Shaping a nanobody against an Azospirillum transposase

The starting design is a 125-residue nanobody, modelled with its CDR3 loop along a strand of the target and its other loops and framework against a helical stretch. The target is an IS204/IS1001/IS1096/IS1165 DDE domain-containing transposase from Azospirillum, possibly just one domain of it.

Target sequence: MPTSADTVLRLVRALPLPECAPPSVLGVDDWALRKGRSYGTILVDLKARRVVDLLPDRTAQTLTDWLNDRDTVTVIARDRSTEYARGSALGAPGAVQVADR

Starting nanobody: QVQLVESGGGSVQAGGSLRLSCAASGSISNIYVMGWFRQAPGKEREGVAALTSDGVGTYYANSVKGRFTVSLDNAKNTVYLQMNSLKPEDTALYYCAAIEIRFSGYVGYIIDDYWGQGTQVTVSA

Co-folded model of the target and the binder:
């Protein structure tokens, strides 16, 4: 049976984005698959309290590419990761970054 | 600790209908997505239909759009797959799946997936 990591990513990414407003306040955080060693980036619409995507790694480039297609994001809430800081700055240069904790 | 139990599989002739059910029990408060996968002999498992637990987001594979409908009964914690206009190529073992996403504080988000045992659907020409 295929591993659950690839299956989870395919299912979440296959869901259409909701027709409601595109995300404006975006949370960027890590995800970990409990039944494996896969890690990546989870993207959350913080106003709608909804997961909008899972990214397969935690690199700045992957986040940049995701943000390049989405010009609605005005606030990015993230941890202090240098990768998320760089990806956010490159992909959404007009967005205000809020680093927590 | 989510348990998923499928039912409703069986044999039908092409053009027929079946309704699959998947009852979820256990610690279900953090389930984000429930849905259906299928695997035909000699093929890889593929996603068929899914919805978010709030019922807003839905997904259908192109091969089933317009024929299959996924729905959720929150009172029973049960997801359904209504399969109409069935074709022989729909023959497969159908699995219910649930994806749990929960915030773990320091480590961020933890994702788990849960699977039913599968229910066979066979469509005769």
């Amino acid at each position: 049976m295929p591993t659950s990591a690839d299956t989870v990513l395919r299912l979440v990414r296959a869901l259409p984005l909701p027709e409601c407003a595109p995300p404006s306040v975006l949370g960027v955080d890590d995800w970990a698959l409990r039944k494996g060693r896969s890690y990546g980036t989870i993207l959350v619409d913080l106003k709608a309290r909804r997961v909008v995507d899972l990214l397969p790694d935690r690199t700045a480039q992957t986040l940049t590419d995701w943000l390049n297609d989405r010009d609605t994001v005005t606030v990015i809430a993230r941890d202090r990761s240098t990768e998320y800081a760089r990806g956010s700055a490159l992909g959404a240069p007009g967005a205000v970054q809020v680093a927590d904790r | 600790q989510v348990q998923l139990v499928e039912s409703g599989g069986g044999s039908v002739q092409a053009g027929g209908s079946l309704r699959l059910s998947c009852a979820a029990s256990g610690s279900i408060s953090n389930i984000y997505v429930m849905g259906w996968f299928r695997q035909a002999p000699g093929k890889e498992r593929e996603g068929v239909a899914a919805l978010t637990s709030d019922g807003v987001g839905t997904y259908y594979a192109n091969s089933v759009k317009g024929r299959f409908t996924v729905s959720l009964d929150n009172a029973k914690n049960t997801v359904y797959l209504q399969m109409n206009s069935l074709k022989p190529e729909d023959t497969a073992l159908y699995y219910c799946a649930a994806i749990e996403i929960r915030f773990s504080g320091y480590v961020g988000y933890i994702i788990d997936d849960y699977w039913g045992q599968g229910t066979q659907v066979t469509v005769s020409a």

None of these binders has been made or assayed, so every structure and binding effect is a prediction. Numbering runs sequentially along each chain, without an antibody scheme.

In CDR3, the binder's Y109 and I111 pair backbone to backbone with target D30, A32 and R34, and both side chains rest on target W31. Binder D112 forms a salt bridge with target R34. Binder Y32, V33, F37, A50, Y59 and I99 cover a largely nonpolar surface that includes target V8, L11, V12 and L15. Each mutant is compared with its parent, the best design up to that point.

The first mutant changes Y to W at position 32, I to F at position 99 and R to Q at position 102, and is predicted to bind far worse. In the parent, Y32 touches target V12 and V51, I99 touches target V8 and L11, and R102 lies near the similarly charged target R34. The mutant cannot be placed reliably, so contacts cannot show which mutation is responsible.

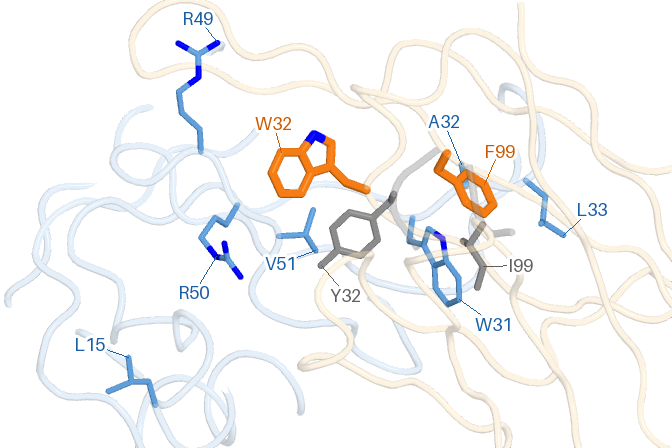
Y to W at position 32 and I to F at position 99 near target L15, W31 and V51, with old side chains gray, new ones orange and target residues blue. The close-ups each come from a single predicted structure, whose polar contacts are dashed; the text goes by what most predictions agree on, which may be fewer bonds.

Changing V to I at position 33 gives a much poorer predicted binder. This CDR1 valine sits against target L11 and L15, while the isoleucine mutant has no trustworthy pose. There may be too little room for an extra carbon on this branched side chain.

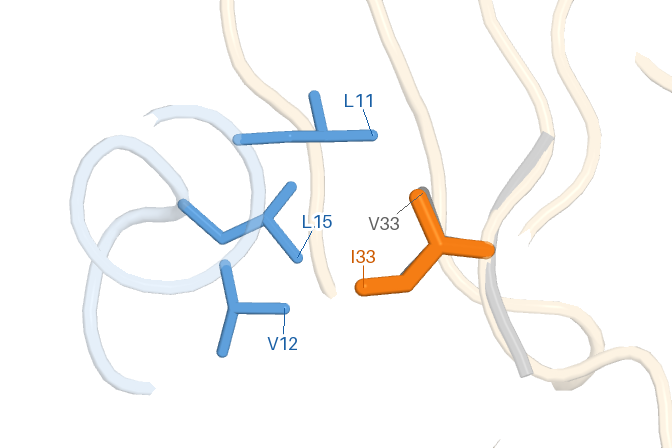
V to I at position 33, overlaid on the parent's pose, with target L11, V12 and L15.

Combining V to Y at position 56, Y to G at position 59 and I to L at position 111 is predicted to improve binding. Binder L111 keeps the backbone pairing and trades target L33 for V8. In CDR2, Y56 finds no lasting partner, and G59 gives up the tyrosine's hold on target A14 and L15. Binder F37 and A50 now reach L15, while V33 moves to target L17. Removing the tyrosine may let the surfaces settle differently, though no mutation is isolated. This mutant becomes the parent.

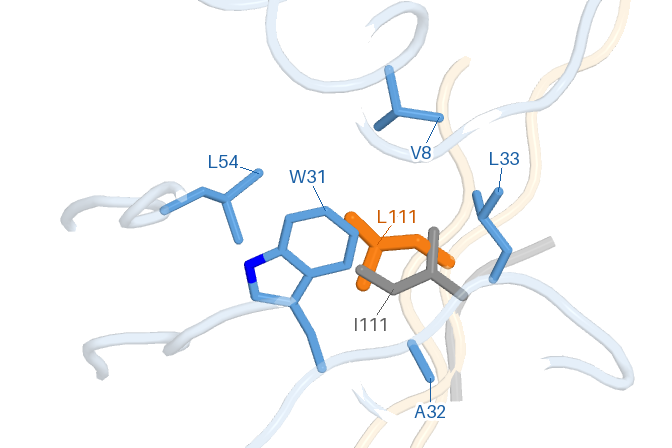
I to L at position 111, with target V8, W31, L33 and L54.

With T to S at position 52, I to L at position 110 and L to I at position 111, the nanobody is predicted to bind worse. Binder I111 regains target L33, but position 110 shifts from target R34 to A32, and S52 loses a faint contact with target L17. Binder V33, F37 and I101 also lose nonpolar contacts, which may outweigh the gain.

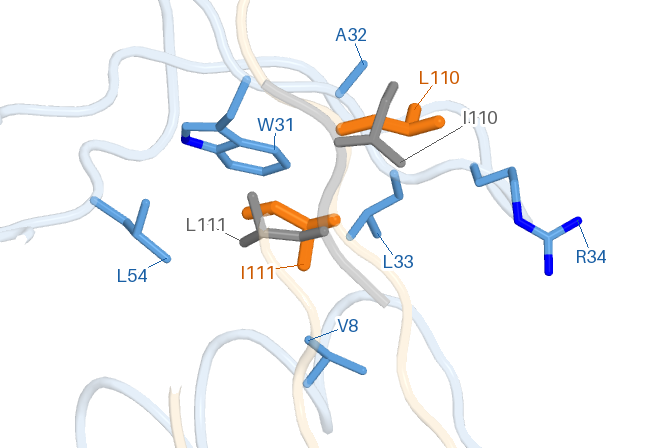
L to I at position 111 and I to L at position 110, with target W31, A32, L33 and R34.

On its own, I to L at position 110 is predicted to impair binding severely. Again the side chain leaves target R34 for A32. The isoleucine may help hold the arginine in this parent, although so small a contact change does not fully explain the loss.

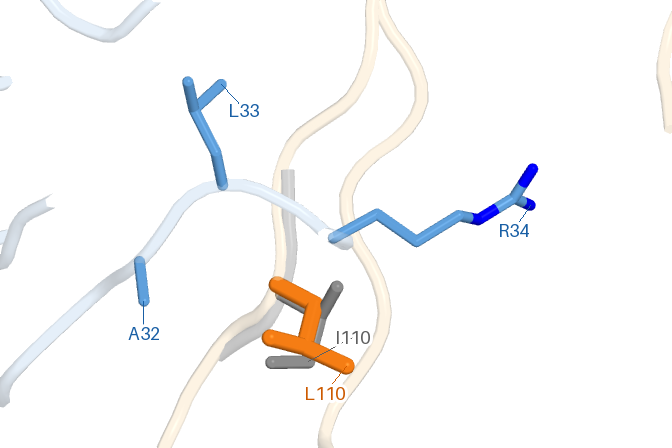
I to L at position 110, with target A32, L33 and R34.

A mutant with L to I at position 51, T to A at position 52 and G to A at position 57 is a poorer predicted binder. The pose shifts, taking binder positions 52 and 57 from the edge of target L17 and P18 toward target V51 to L54, which binder I51 also grazes. Binder V33, F37 and L111 each lose a target leucine, a plausible cost of the move.

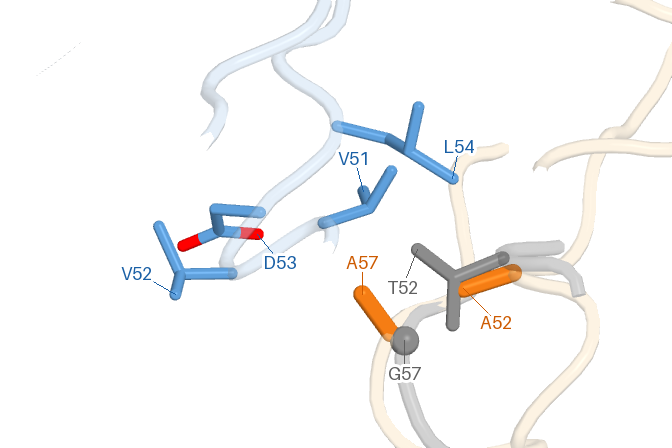
G to A at position 57 and T to A at position 52, with the parent overlaid on the new pose beside target V51 to L54.

Together, A to F at position 50, R to D at position 102 and I to D at position 110 are predicted to impair binding greatly. No dependable pose emerges. Aspartates might seem suited to target R34, but one replaces the isoleucine resting on it, and phenylalanine adds bulk where alanine already meets target L15. The effects cannot be separated.

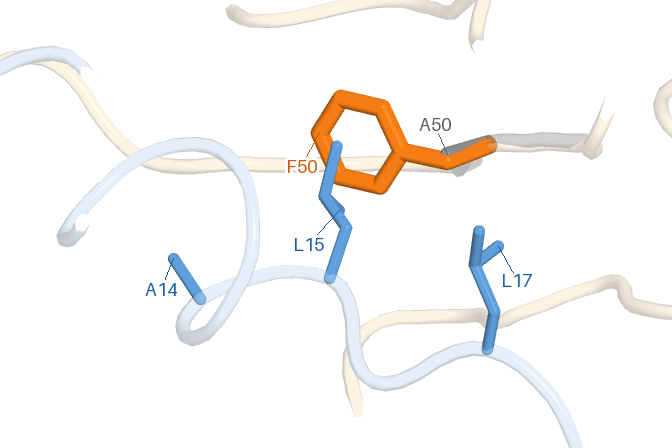
A to F at position 50, overlaid on the parent's pose, with target A14, L15 and L17.

Changing V to L at position 33, L to I at position 51 and D to S at position 113 yields a poorer predicted binder. Binder L33 meets target V12 and L15 instead of L17, and position 51 stays out of contact. Binder S113 only brushes target T3, whereas the aspartate lay against target L11. Losing these leucine contacts may be the cost.

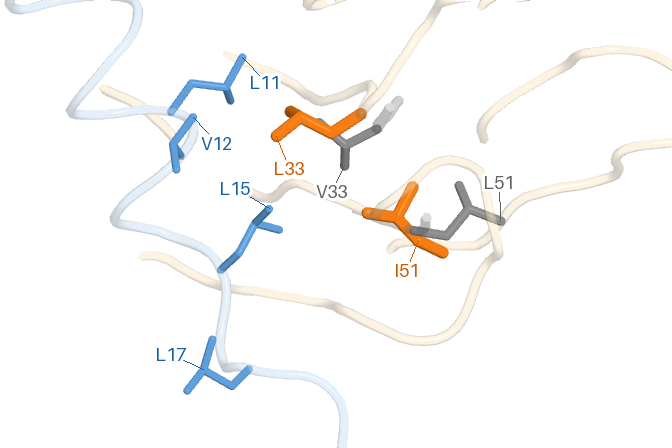
V to L at position 33 and L to I at position 51, with target V12, L15 and L17.

The mutant carrying G to I at position 57, F to L at position 103 and Y to R at position 109 is predicted to bind much worse. Its placement is uncertain. The parent's G57 and F103 hardly reach the target, but Y109 lies across target D29, W31 and I42. Replacing that ring with a flexible, charged chain is a reasonable suspect.

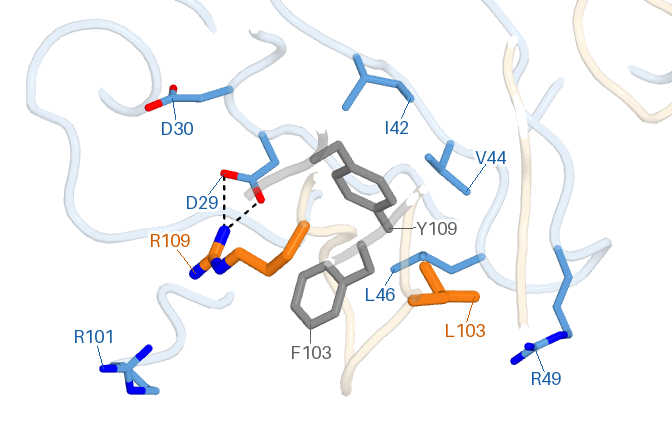
Y to R at position 109 and F to L at position 103, with target D29, D30 and I42.

Y to W at position 32, now alone, gives a far better predicted binder. The parent's tyrosine rests only on target V51, while tryptophan spans target V12, L17 and V51. Its larger ring appears to join helix, loop and strand into one nonpolar patch. Binder R102 also ceases to sit near target R34. The first mutant's poor result therefore probably reflects its other mutations or its different parent. W32 is carried forward.

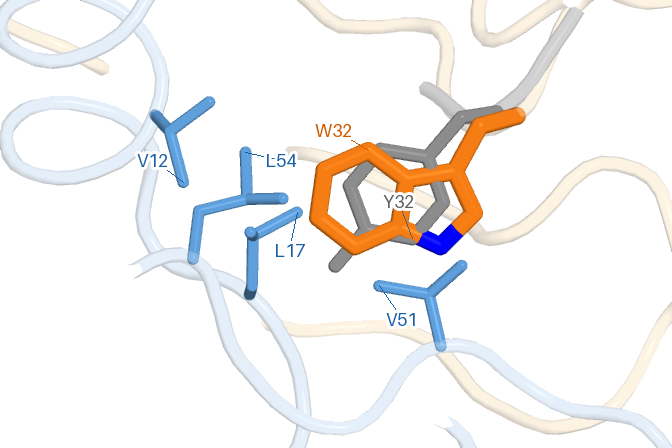
Y to W at position 32, with target V12, L17, V51 and L54.

G to D at position 59, V to Y at position 107 and Y to L at position 109 produce a much poorer predicted binder. It adopts a different pose, with D59 against target L11, A14 and L15 and Y107 against target A77, V98 and R101. Binder L109 touches only target V44 and loses the backbone pairing, suggesting that the new contacts cannot replace that anchor.

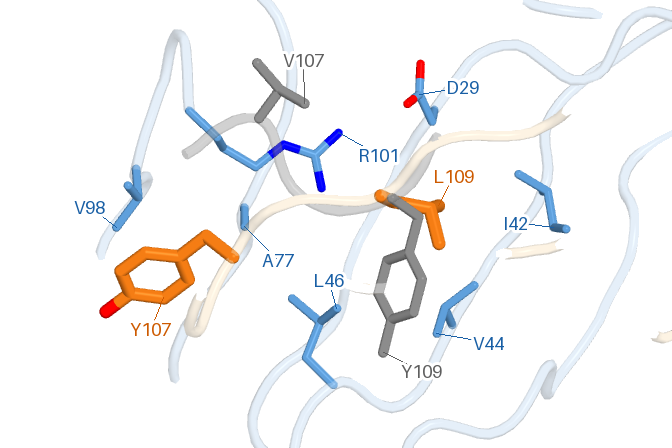
Y to L at position 109 and V to Y at position 107, with the parent overlaid on the new pose near target V44, A77 and R101.

Predicted binding is far worse with A to T at position 50, D to S at position 54 and T to S at position 58. Binder T50 keeps target L15 but loses P16, and S58 remains peripheral. The parent's D54 forms a salt bridge with target R50, which neutral serine cannot do. Binder Y56 also loses a hydrogen bond it now has in the parent, to the backbone of target E19. CDR2's polar contacts seem to matter.

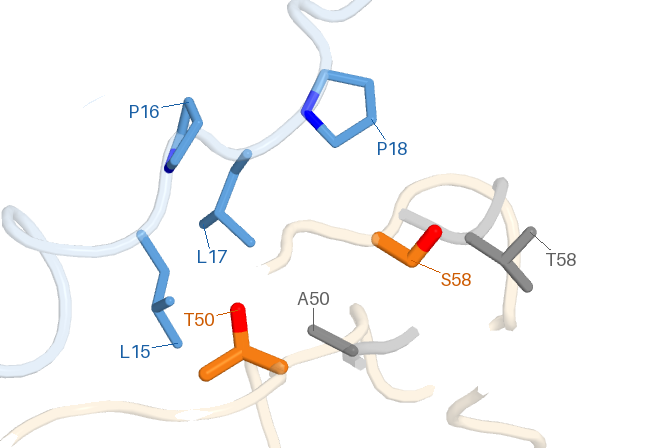
A to T at position 50 and T to S at position 58, with target L15 to P18.

Changing I to L at position 99, I to T at position 110 and D to N at position 113 is predicted to impair binding sharply. In an altered pose, binder L99 trades target L11 for L33, and T110 lets go of target R34. Binder N113 leaves target V8 and L11 for A32 and L33. CDR3 appears to lose much of its hold on the helix.

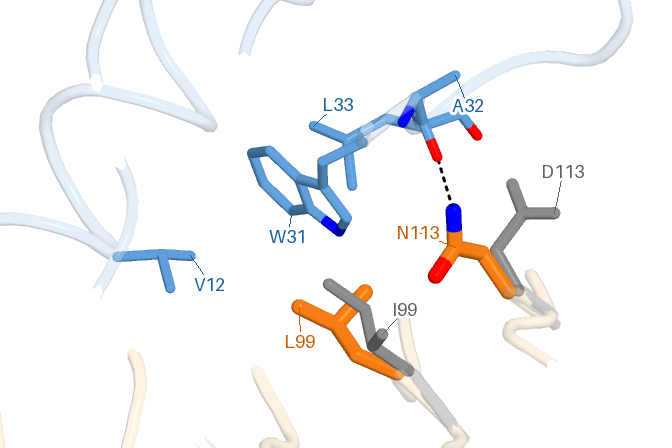
I to L at position 99 and D to N at position 113, with the parent overlaid on the new pose beside target V12, A32 and L33.

A mutant with D to E at position 54, Y to W at position 56 and Y to W at position 109 is predicted to bind far worse. Binder W109 reaches more of the target and hydrogen bonds to its D29, but loses the backbone bond to D30. Binder E54 keeps the charge without the salt bridge to target R50. Binder W56 loses the tyrosine's contacts with target C20 and R50 and its hydrogen bonds to the E19 and A21 backbone. Side-chain length and the hydroxyl may both matter here.

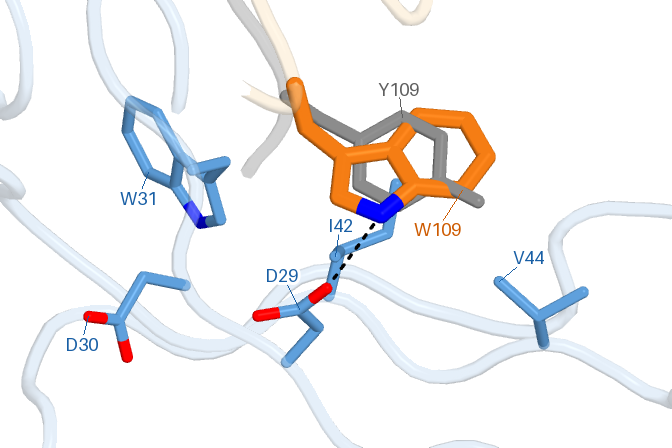
Y to W at position 109, with target D29, D30, W31, I42 and V44.

I to L at position 110, D to E at position 112 and D to K at position 113 make a better predicted binder. Binder L110 again moves to target A32, but E112 preserves the salt bridge to target R34 and binder E100 adds another, despite R102 returning nearby. Binder K113 covers target T7 as well as V8 and L11, probably with its long hydrocarbon stem. These gains, or the changed parent, may offset a leucine that was costly alone. All three mutations pass to the new parent.

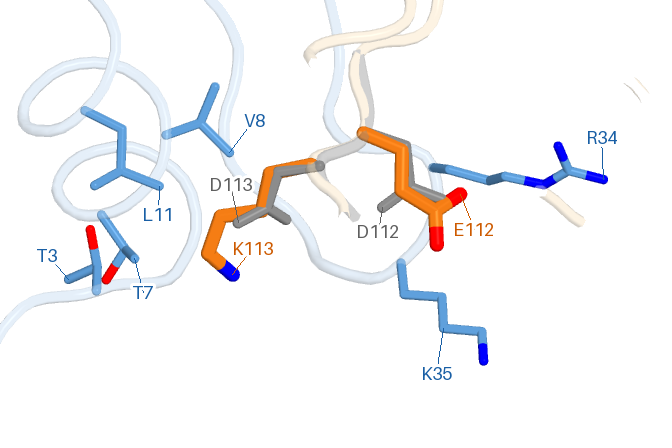
D to K at position 113 and D to E at position 112, with target T7, V8, L11 and R34.

With I to T at position 28, V to I at position 33 and G to L at position 57, the mutant is a far poorer predicted binder. No reliable pose is found. In the parent, I28 is out of contact, G57 skims target P18 and V33 meets target L17. Isoleucine at position 33 is the leading suspect, given its earlier effect alone.

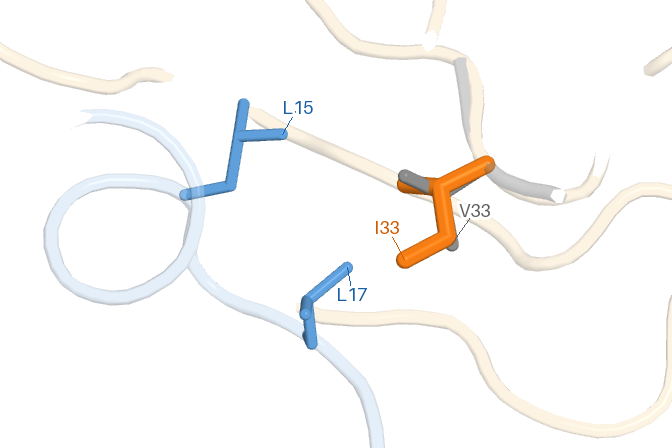
V to I at position 33, overlaid on the parent's pose, with target L15 and L17.

G to S at position 57, T to S at position 58 and I to L at position 101 are predicted to impair binding. Binder S57 settles against target P18 and S58 still grazes it, but L101 keeps target I42 while losing V51. Binder W32, A50 and T52 lose target L17, P16 and P18 respectively, so one closer contact seems to come at the expense of the surrounding fit.

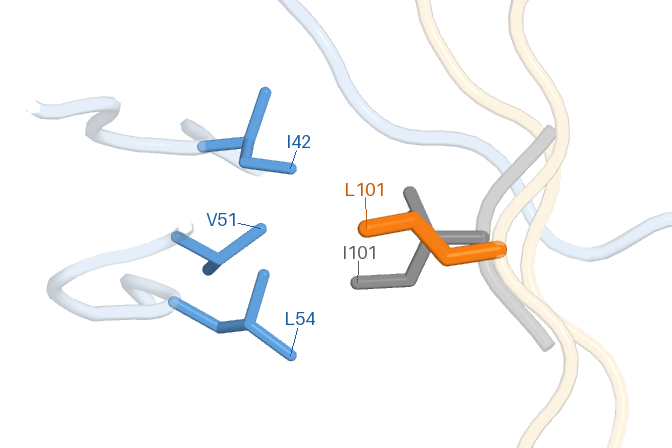
I to L at position 101, with target I42, V51 and L54.

The best design overall is thus the parent that gained L110, E112 and K113 on top of W32, Y56, G59 and L111. It is predicted to bind far better than the start, and its interface is modelled with confidence.

Final nanobody: QVQLVESGGGSVQAGGSLRLSCAASGSISNIWVMGWFRQAPGKEREGVAALTSDGYGTGYANSVKGRFTVSLDNAKNTVYLQMNSLKPEDTALYYCAAIEIRFSGYVGYLLEKYWGQGTQVTVSA

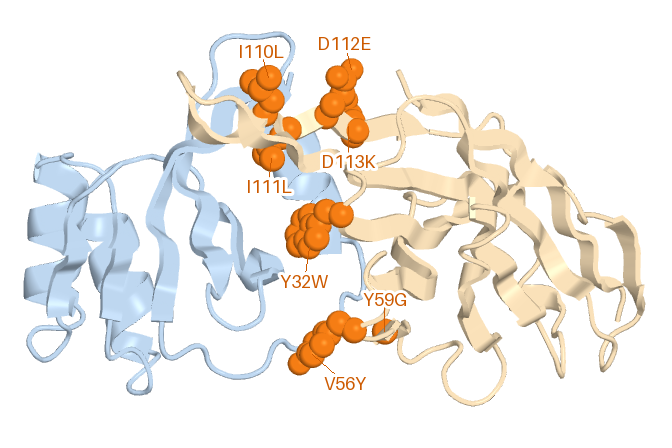
The final complex, with the target pale blue, the binder pale orange and side chains that differ from the start as orange spheres.

For this target, the predictions favor a CDR3 that pairs with the backbone from target D30 to R34, with binder Y109 and L111 against target W31. They favor a large aromatic at binder position 32, the clearest single gain, bridging target V12, L17 and V51. Nonpolar binder residues F37, I99, I101 and W115 complete the cover, while compact V33, A50 and T52 fit along target L15 to P18. The favored polar partners are binder D54 for target R50, Y56 for the target's loop backbone, and E100 and E112 for target R34, with a long K113 along the helix. Several of these preferences rest on combined mutations and are less certain.

The predictions argue against enlarging binder positions 33, 50 and 57, replacing Y109, or disturbing D54 and Y56. They also disfavor giving up the contact between binder I110 and target R34 unless other contacts make up for it.